A nanobody against a sesame pectinesterase inhibitor domain

The surface this nanobody covered was formed mainly by two helical stretches of its target, a pectinesterase inhibitor domain-containing protein from Sesamum. It offered a small patch of isoleucine, threonine and alanine side chains among acidic and basic residues.

Target sequence: MGSLSAGFLLLLLLNTCQAHDLIADVCSESDNPTLCNRILRSDPHSSQAQIPTLCEIIVQKALASIEAALDVAKSLSKGTNKEKCDVCAKSYSNAIDNLRECLRLLKMNDRSSITTILQKRVSKIRIDITTCDAEFGENQPPMLKAANRKCRGVTSMLLVFSKHL

Starting nanobody: QVQLVESGGALVQPGGSLRLSCAASGFTYSYYKDSWYRQAPGKEREWVAAILSGNGSTSYEDSVKGRFTISRDDARNTVYLQMNSLKPEDTAVYYCARIVITPYGYEEYWGQGTQVTVSS

The predicted pose of the binder on its target:
Amino acid sequence: MGSLSAGFLLLLLLNTCQAHDLIADVCSESDNPTLCNRILRSDPHSSQAQIPTLCEIIVQKALASIEAALDVAKSLSKGTNKEKCDVCAKSYSNAIDNLRECLRLLKMNDRSSITTILQKRVSKIRIDITTCDAEFGENQPPMLKAANRKCRGVTSMLLVFSKHL
Amino acid sequence: QVQLVESGGALVQPGGSLRLSCAASGFTYSYYKDSWYRQAPGKEREWVAAILSGNGSTSYEDSVKGRFTISRDDARNTVYLQMNSLKPEDTAVYYCARIVITPYGYEEYWGQGTQVTVSS
């Protein structure tokens, strides 16, 4: 029963340190690292995932968040808020379509220029999100404001992670 | 310098028509919402109509639906309000506003207004 050499044990420790948390490292570039870590660590597929897979996970989380915001907009689409909520719903529907295209691009074998294409698409998605804030200004219903803030937070993670593609 | 300049306000008889123009200059952003507002004497400014630059979606305040049409000419960087079947209650100063929409937030800009008077 031999003991591990100090050099082998150091290599094991160094490999463990270098294999340490890609999520924490890239999330630290985010303007909300706590949210970034929480969202990704809640998904078991993110463990040991590389950047392209993490981007796919973030796209799925963004889809879920915008679908939820769309539901809120539809539920509030009545009375004096109807026309503004309908604009939000159309903008969220556009963003959902654009996110599905982002997912398709991430799954392609040829990812030439993918960082540039994804950055442009995510910027447009975030313009759709901002359009809903701009429709209401200070008078945005609290449930819609909260749902929209979540959408902005998740889509900002995609800007951060796609730079690493 | 960004600037919005309204024109076309006039005195017109009830049932008449008028087209307002809002010329935009100095803007470099691609996504914006252009709106018309109006303010009658002693009343608060109220929203009238809006158009999104991206998909061209339009919206109207209920009292002007079917009578007013908002449109845009990208080559002239100008937004229009065609006003038909004008009524005395349409008398107001009409203002053009632009909300610039970015991935990070929005910013609002206003013109100086143009007077519309509907009277016999």
């Amino acid at each position: 029963m031999g003991s591990l050499s100090a050099g082998f044990l150091l290599l094991l420790l160094l490999n463990t340190c270098q294999a340490h948390d890609l999520i924490a490292d890239v999330c630290s570039e985010s303007d909300n690292p706590t949210l970034c870590n929480r969202i990704l660590r809640s998904d078991p597929h993110s463990s040991q995932a590389q950047i392209p897979t993490l981007c796919e996970i973030i796209v799925q989380k963004a889809l879920a968040s915008i679908e939820a915001a769309l539901d809120v907009a539809k539920s509030l689409s009545k009375g004096t808020n109807k026309e503004k909520c309908d604009v939000c719903a159309k903008s969220y529907s556009n963003a959902i379509d654009n996110l599905r295209e982002c997912l398709r691009l991430l799954k392609m074998n040829d990812r030439s220029s993918i960082t540039t294409i994804l950055q442009k698409r995510v910027s447009k998605i975030r313009i759709d999100i901002t359009t809903c804030d701009a429709e209401f200004g200070e008078n945005q219903p609290p449930m819609l404001k909260a749902a929209n803030r979540k959408c902005r937070g998740v889509t900002s993670m995609l800007l951060v992670f796609s730079k690493h593609l | 310098q960004v600037q919005l300049v309204e024109s076309g306000g006039a005195l017109v008889q009830p049932g008449g028509s008028l087209r307002l123009s809002c010329a935009a200059s100095g803007f470099t952003y691609s996504y914006y919402k252009d709106s018309w507002y109006r303010q009658a004497p002693g009343k608060e400014r109220e929203w009238v109509a809006a158009i999104l630059s991206g998909n061209g979606s339009t919206s109207y305040e209920d009292s002007v639906k079917g009578r007013f049409t908002i449109s845009r000419d990208d080559a002239r960087n100008t937004v229009y309000l065609q006003m038909n079947s004008l009524k005395p209650e349409d008398t107001a100063v009409y203002y053009c506003a632009r909300i610039v929409i970015t991935p990070y937030g929005y910013e609002e800009y206003w013109g100086q207004g143009t007077q519309v008077t509907v009277s016999s």

All structures and binding outcomes here came from computation, not from experiment. Residues are numbered sequentially along each chain, not by an antibody scheme. Each round made swaps in the parent, the best design so far.

Round 1 tried Y31S+T102H+G105Q. The binder's Tyr31, in CDR1, had rested against target Lys124 and Ile127. In CDR3, Thr102 had made a backbone hydrogen bond to target Thr130, and Gly105 had grazed Thr130 and Arg152. The variant ranked lower and was dropped. His102 and Gln105 kept the old contacts, but Ser31 reached only Ile127, and binder Pro103 traded a backbone bond to Arg126 for one to Thr130. Losing the ring against the lysine may have contributed.

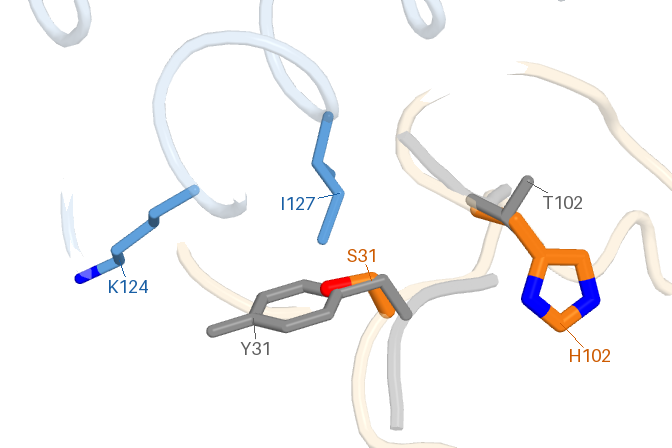
T102H and Y31S with target Lys124 and Ile127; old side chains are gray, new ones orange and target residues blue. Here and below, any dashes link polar atoms that lie close in one sampled model; some don't hold up in repeat predictions, and the text doesn't count them.

Round 2 made one CDR2 swap, G54D, at a glycine with no steady target contact. Predicted binding was stronger, and this became the parent. Asp54 formed a salt bridge with target Lys124. That pairing probably outweighed both the nearby like charge of target Asp128 and the loss of binder Lys33's packing against Glu135.

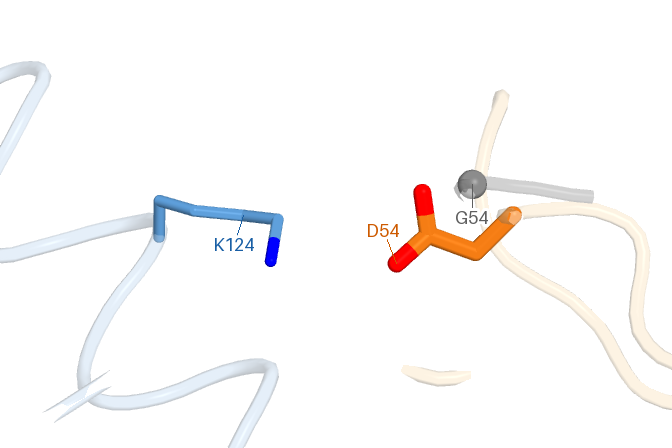
G54D with target Lys124.

Round 3 combined L52D+I101V+Y106R. Leu52 in CDR2 had brushed target Val87. In CDR3, Ile101 had covered target Thr130, Thr131 and Ala134, and Tyr106 had lain against Thr130, Asp133 and Ala134. The predicted loss was large. The variant could not be placed reliably, so its contacts were unknown, though trimming one side chain and charging two others may have spoiled the packing.

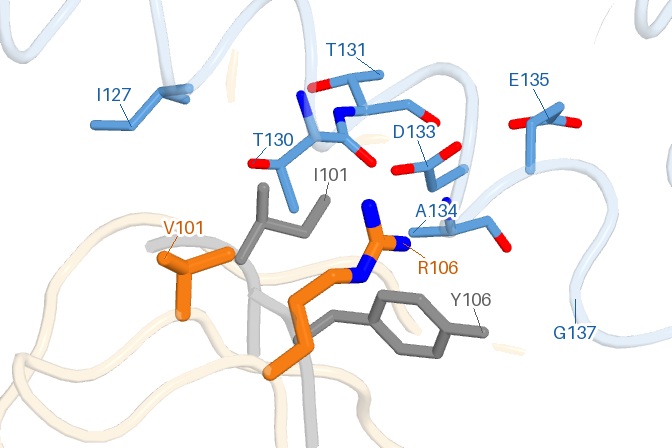
I101V and Y106R, laid onto the parent's pose, with target Thr130, Thr131, Asp133 and Ala134.

Round 4 tested Y31L+S59Y+G105R. Tyr31 had contacted target Lys124 and Ile127, while Ser59 in CDR2 had only skimmed Glu83, and Gly105 Thr130 and Arg152. This design ranked far lower. No dependable pose emerged; bulky groups at two formerly small positions may have crowded the interface.

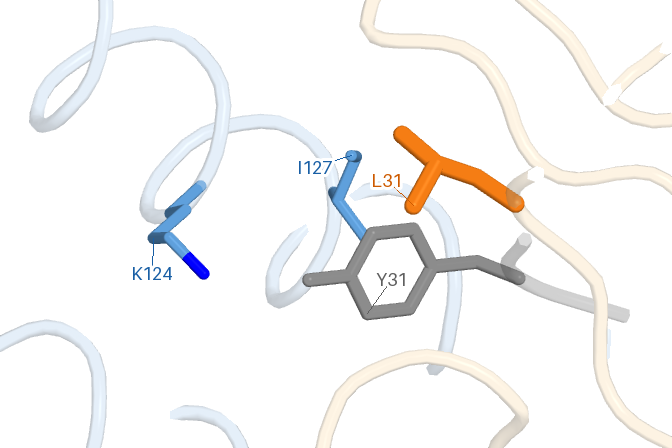
Y31L with target Lys124 and Ile127.

Round 5 was Y104F, in CDR3, where the tyrosine had made a backbone hydrogen bond to target Arg152. The swap was predicted to be tolerated, without gain, so the parent stayed. Phe104 kept the bond, which suggested that the hydroxyl was dispensable.

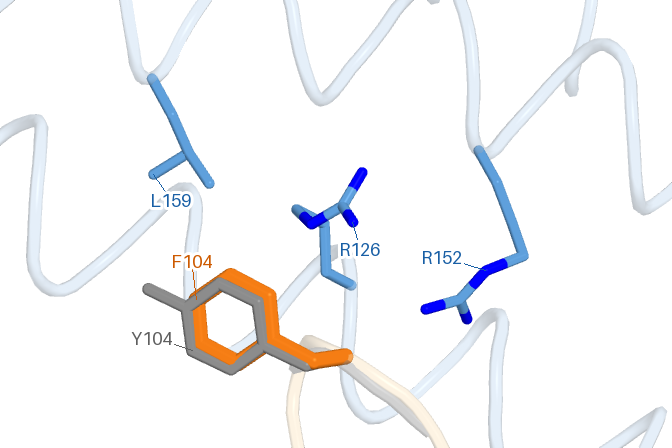
Y104F with target Arg126, Arg152 and Leu159.

Round 6 introduced L52R+S57H+P103Y. In CDR2, Leu52 and Ser57 had lightly touched target Val87 and Lys90, respectively. Pro103 had sat against target Ser123 and Ile127, with backbone bonds to Arg126 and Arg152. Predicted binding was much weaker. Tyr103 kept those bonds but lay against Ser123, Arg126 and Leu159, leaving Ile127. Arg52 and His57 found little to hold, and Asp54 lost its salt bridge. Proline's rigid ring may have helped seat the loop.

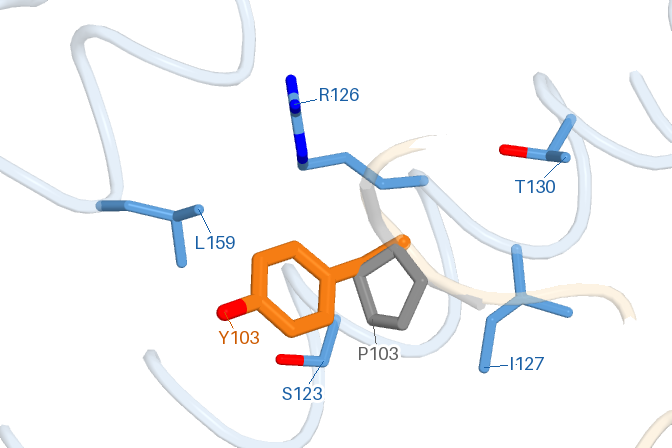
P103Y with target Ser123, Arg126, Ile127 and Leu159.

Round 7 brought Y31R+S59G+Y106R. Tyr31 had covered target Lys124 and Ile127, Ser59 had grazed Glu83, and Tyr106 had covered Thr130, Asp133 and Ala134. The set was expected to hurt badly. With no trustworthy pose the cause was uncertain, but two aromatic rings were gone, and Arg31 could have been repelled by Lys124.

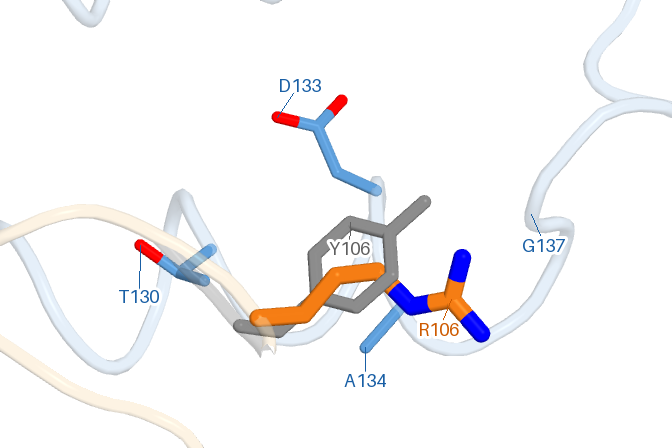
Y106R, laid onto the parent's pose, with target Thr130, Asp133 and Ala134.

Round 8, Y31F+K33E+Y106H, changed the same two tyrosines along with Lys33 in CDR1, which had formed a salt bridge with target Glu135. It was predicted to be very damaging. Again the binder had no reliable placement. Both tyrosine positions kept a ring, but an acid facing Glu135 would plausibly have turned attraction into repulsion.

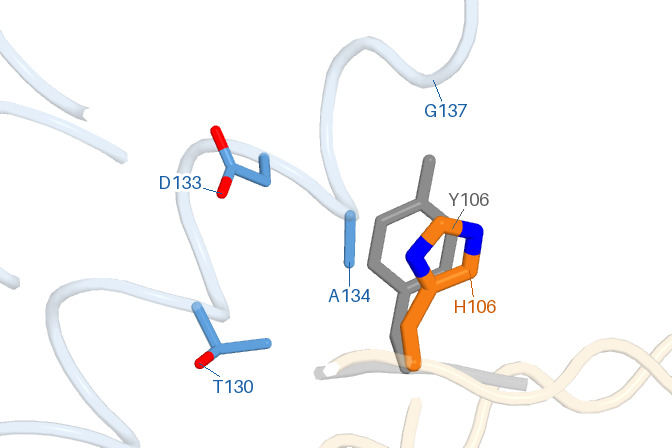
Y106H, laid onto the parent's pose, with target Thr130, Asp133 and Ala134.

Round 9 tried L52F+I99T+Y104F. Leu52 had brushed target Val87, Ile99 in CDR3 had brushed Ala134, and Tyr104 had held its backbone bond to Arg152. The variant ranked higher and became the parent. Phe52 lightly touched Val87, Thr131 and Glu135, the other two positions kept their contacts, and Asp54 lost both its bridge to Lys124 and its closeness to Asp128. Since Y104F alone had been neutral, the gain probably involved the other swaps, but the contacts did not explain it.

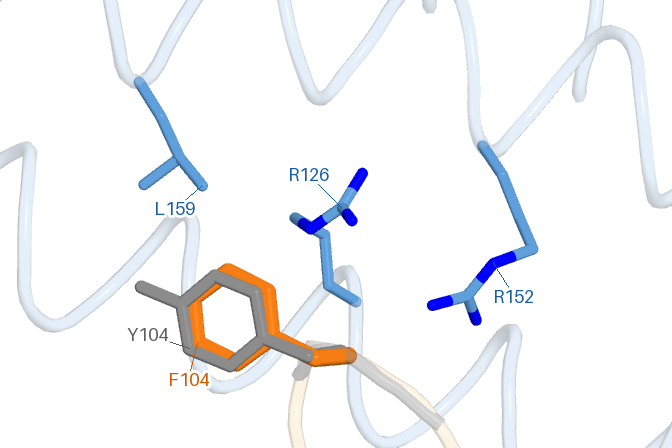
Y104F with target Arg126, Arg152 and Leu159.

Round 10 applied F52L+I101L+T102R. Phe52 had made only those light contacts, Ile101 had rested on target Ile127, Thr130 and Thr131, and Thr102 had its backbone bond to Thr130. The result was a predicted gain, and all three swaps were carried forward. Leu52 and Leu101 both settled against Thr131, and Arg102 kept the backbone bond. Elsewhere, binder Lys33 bonded to the backbone of Ala134, framework Trp47 met target Lys84, and Asp54 regained Lys124. Better seating of the whole binder seemed likely, with no single swap shown to be responsible.

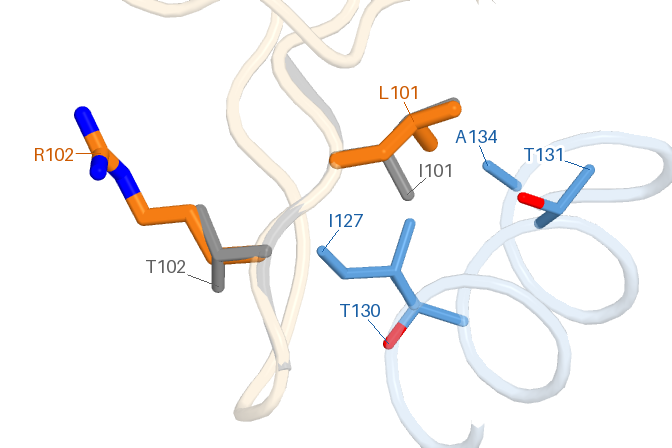
I101L and T102R with target Ile127, Thr130, Thr131 and Ala134.

Round 11 tested K33R+S59R+R102M. Lys33 had engaged target Ala134 and Glu135, Ser59 had leaned on Glu83, and Arg102 had bonded to Thr130. Predicted binding was weaker. All those contacts survived, and Arg59 added a salt bridge to Glu135. However, the framework lost Trp47's packing against Lys84, along with Tyr60's backbone bond and Lys65's packing at Glu83. The longer side chain at 59 may have nudged the framework away.

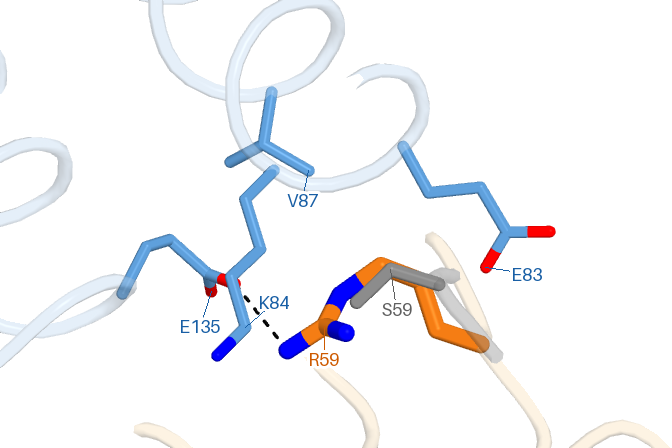
S59R with target Glu83, Lys84, Val87 and Glu135.

Round 12 combined Y31E+K33Y+L101H. Tyr31 had touched target Lys124 and Ile127, Lys33 had held Ala134 and Glu135, and Leu101 had rested on Thr131. A large predicted loss followed. The binder was modelled in a different pose, with Tyr33 at target Asp43, Pro44 and Lys61, His101 on His45, and Glu31 without a steady partner. Removing a salt bridge and two packing groups together probably undermined the original site.

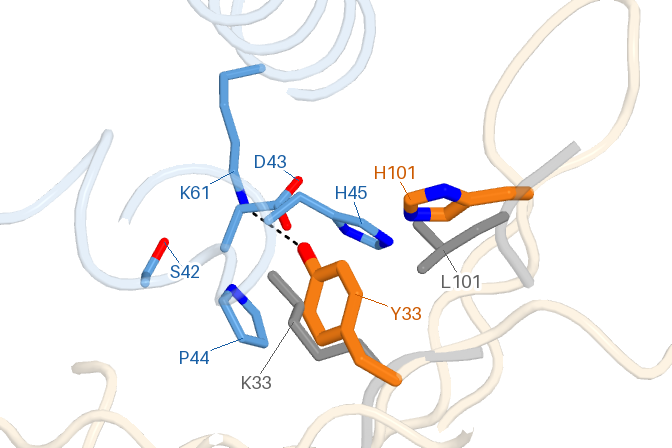
K33Y and L101H, with the parent laid onto the variant's pose, beside target Asp43, Pro44, His45 and Lys61.

Round 13 made Y31R+L52M+S59N. Tyr31 had lain against target Lys124 and Ile127, Leu52 against Thr131, and Ser59 against Glu83. The design ranked far lower and gave no credible pose. As in round 7, a positive charge beside Lys124 was one possible cause.

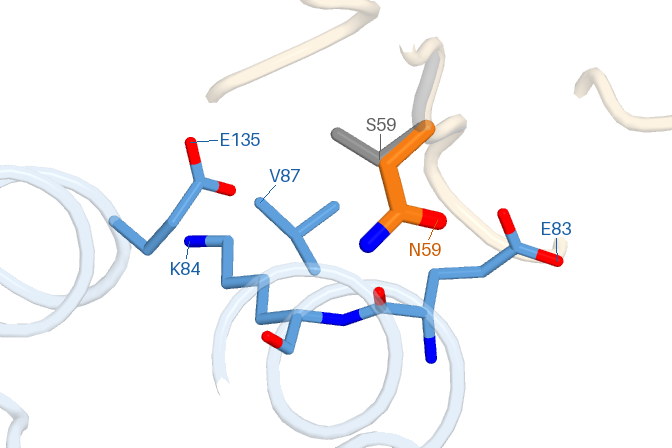
S59N, laid onto the parent's pose, with target Glu83, Lys84, Val87 and Glu135.

Round 14 introduced K33Y+L101I+F104Y. Lys33 had bonded to target Ala134 and Glu135, Leu101 had contacted Thr131, and Phe104 had skimmed Arg126 and Arg152. Predicted binding was far weaker. The pose changed, taking Tyr33 to target Glu101, Leu105, Ile117 and Arg121, binder Ile101 to Ile117 and Lys120, and Tyr104 near Lys120. Ile101 and Tyr104 had both served in earlier parents, so losing Lys33 was the likeliest cause, although it was not tested alone.

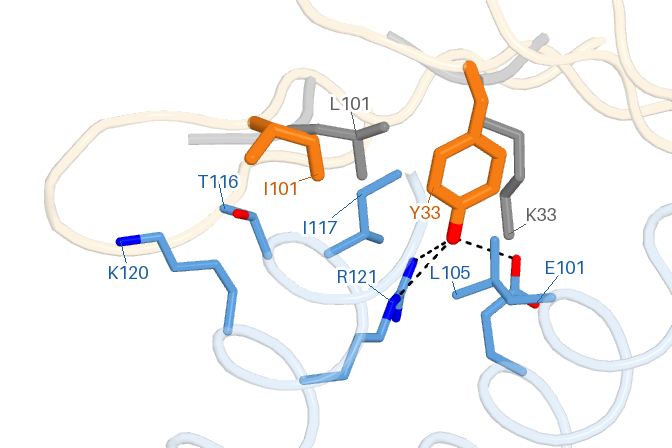
K33Y and L101I, with the parent laid onto the variant's pose, beside target Glu101, Leu105, Ile117, Lys120 and Arg121.

Round 15 altered CDR3 with T99W+L101N+G105D. Thr99 had grazed target Ala134, Leu101 had sat on Thr131, and Gly105 had brushed Thr130 and Arg152. The swaps were expected to hurt severely. No reliable pose was available to show why, though added bulk and a polar replacement for leucine may have disrupted the loop's fit.

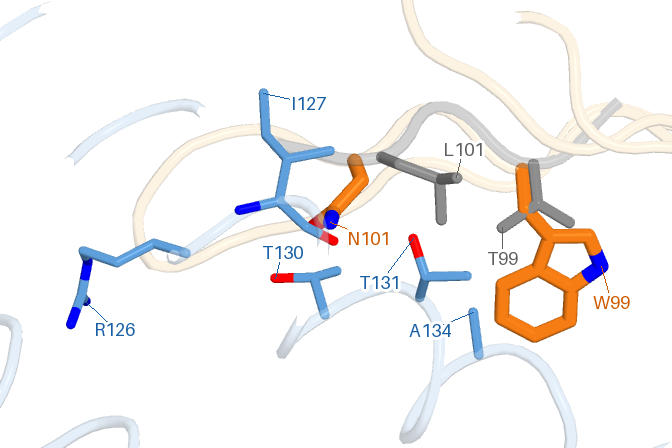
L101N and T99W, laid onto the parent's pose, with target Ile127, Thr130, Thr131 and Ala134.

The best design overall came from round 10. It differed from the start by G54D+I99T+I101L+T102R+Y104F, ranked far higher, and had a confidently predicted interface.

Final nanobody: QVQLVESGGALVQPGGSLRLSCAASGFTYSYYKDSWYRQAPGKEREWVAAILSDNGSTSYEDSVKGRFTISRDDARNTVYLQMNSLKPEDTAVYYCARTVLRPFGYEEYWGQGTQVTVSS

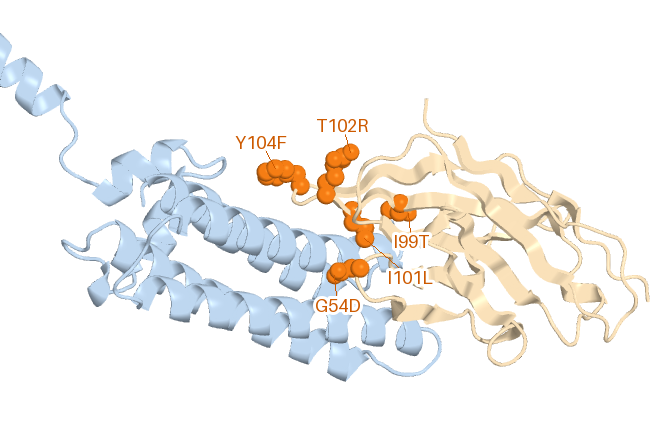
The final complex, with the target pale blue, the binder pale orange and side chains that differ from the start as orange spheres.

The predictions favored a binder that covered the target's helix from Ser123 to Ala134 with nonpolar and aromatic groups: Tyr31 on Lys124 and Ile127, Pro103 on Ser123 and Ile127, Leu52 and Leu101 on Thr131, and Tyr106 on Thr130, Asp133 and Ala134. Around these they favored complementary charges, with binder Lys33 facing Glu135, Lys65 facing Glu83, and Asp54, the only swap shown to help on its own, facing Lys124. Binder positions 102 and 104 bonded through the backbone and accepted some side-chain variety.

The predictions argued against replacing the binder's Tyr31, Lys33, Pro103 or Tyr106, charging position 52, making 101 polar, or enlarging Ser59 or Gly105, though each of these warnings came from combined swaps. They also favored keeping the framework against target Glu83 and Lys84 over gaining an extra salt bridge.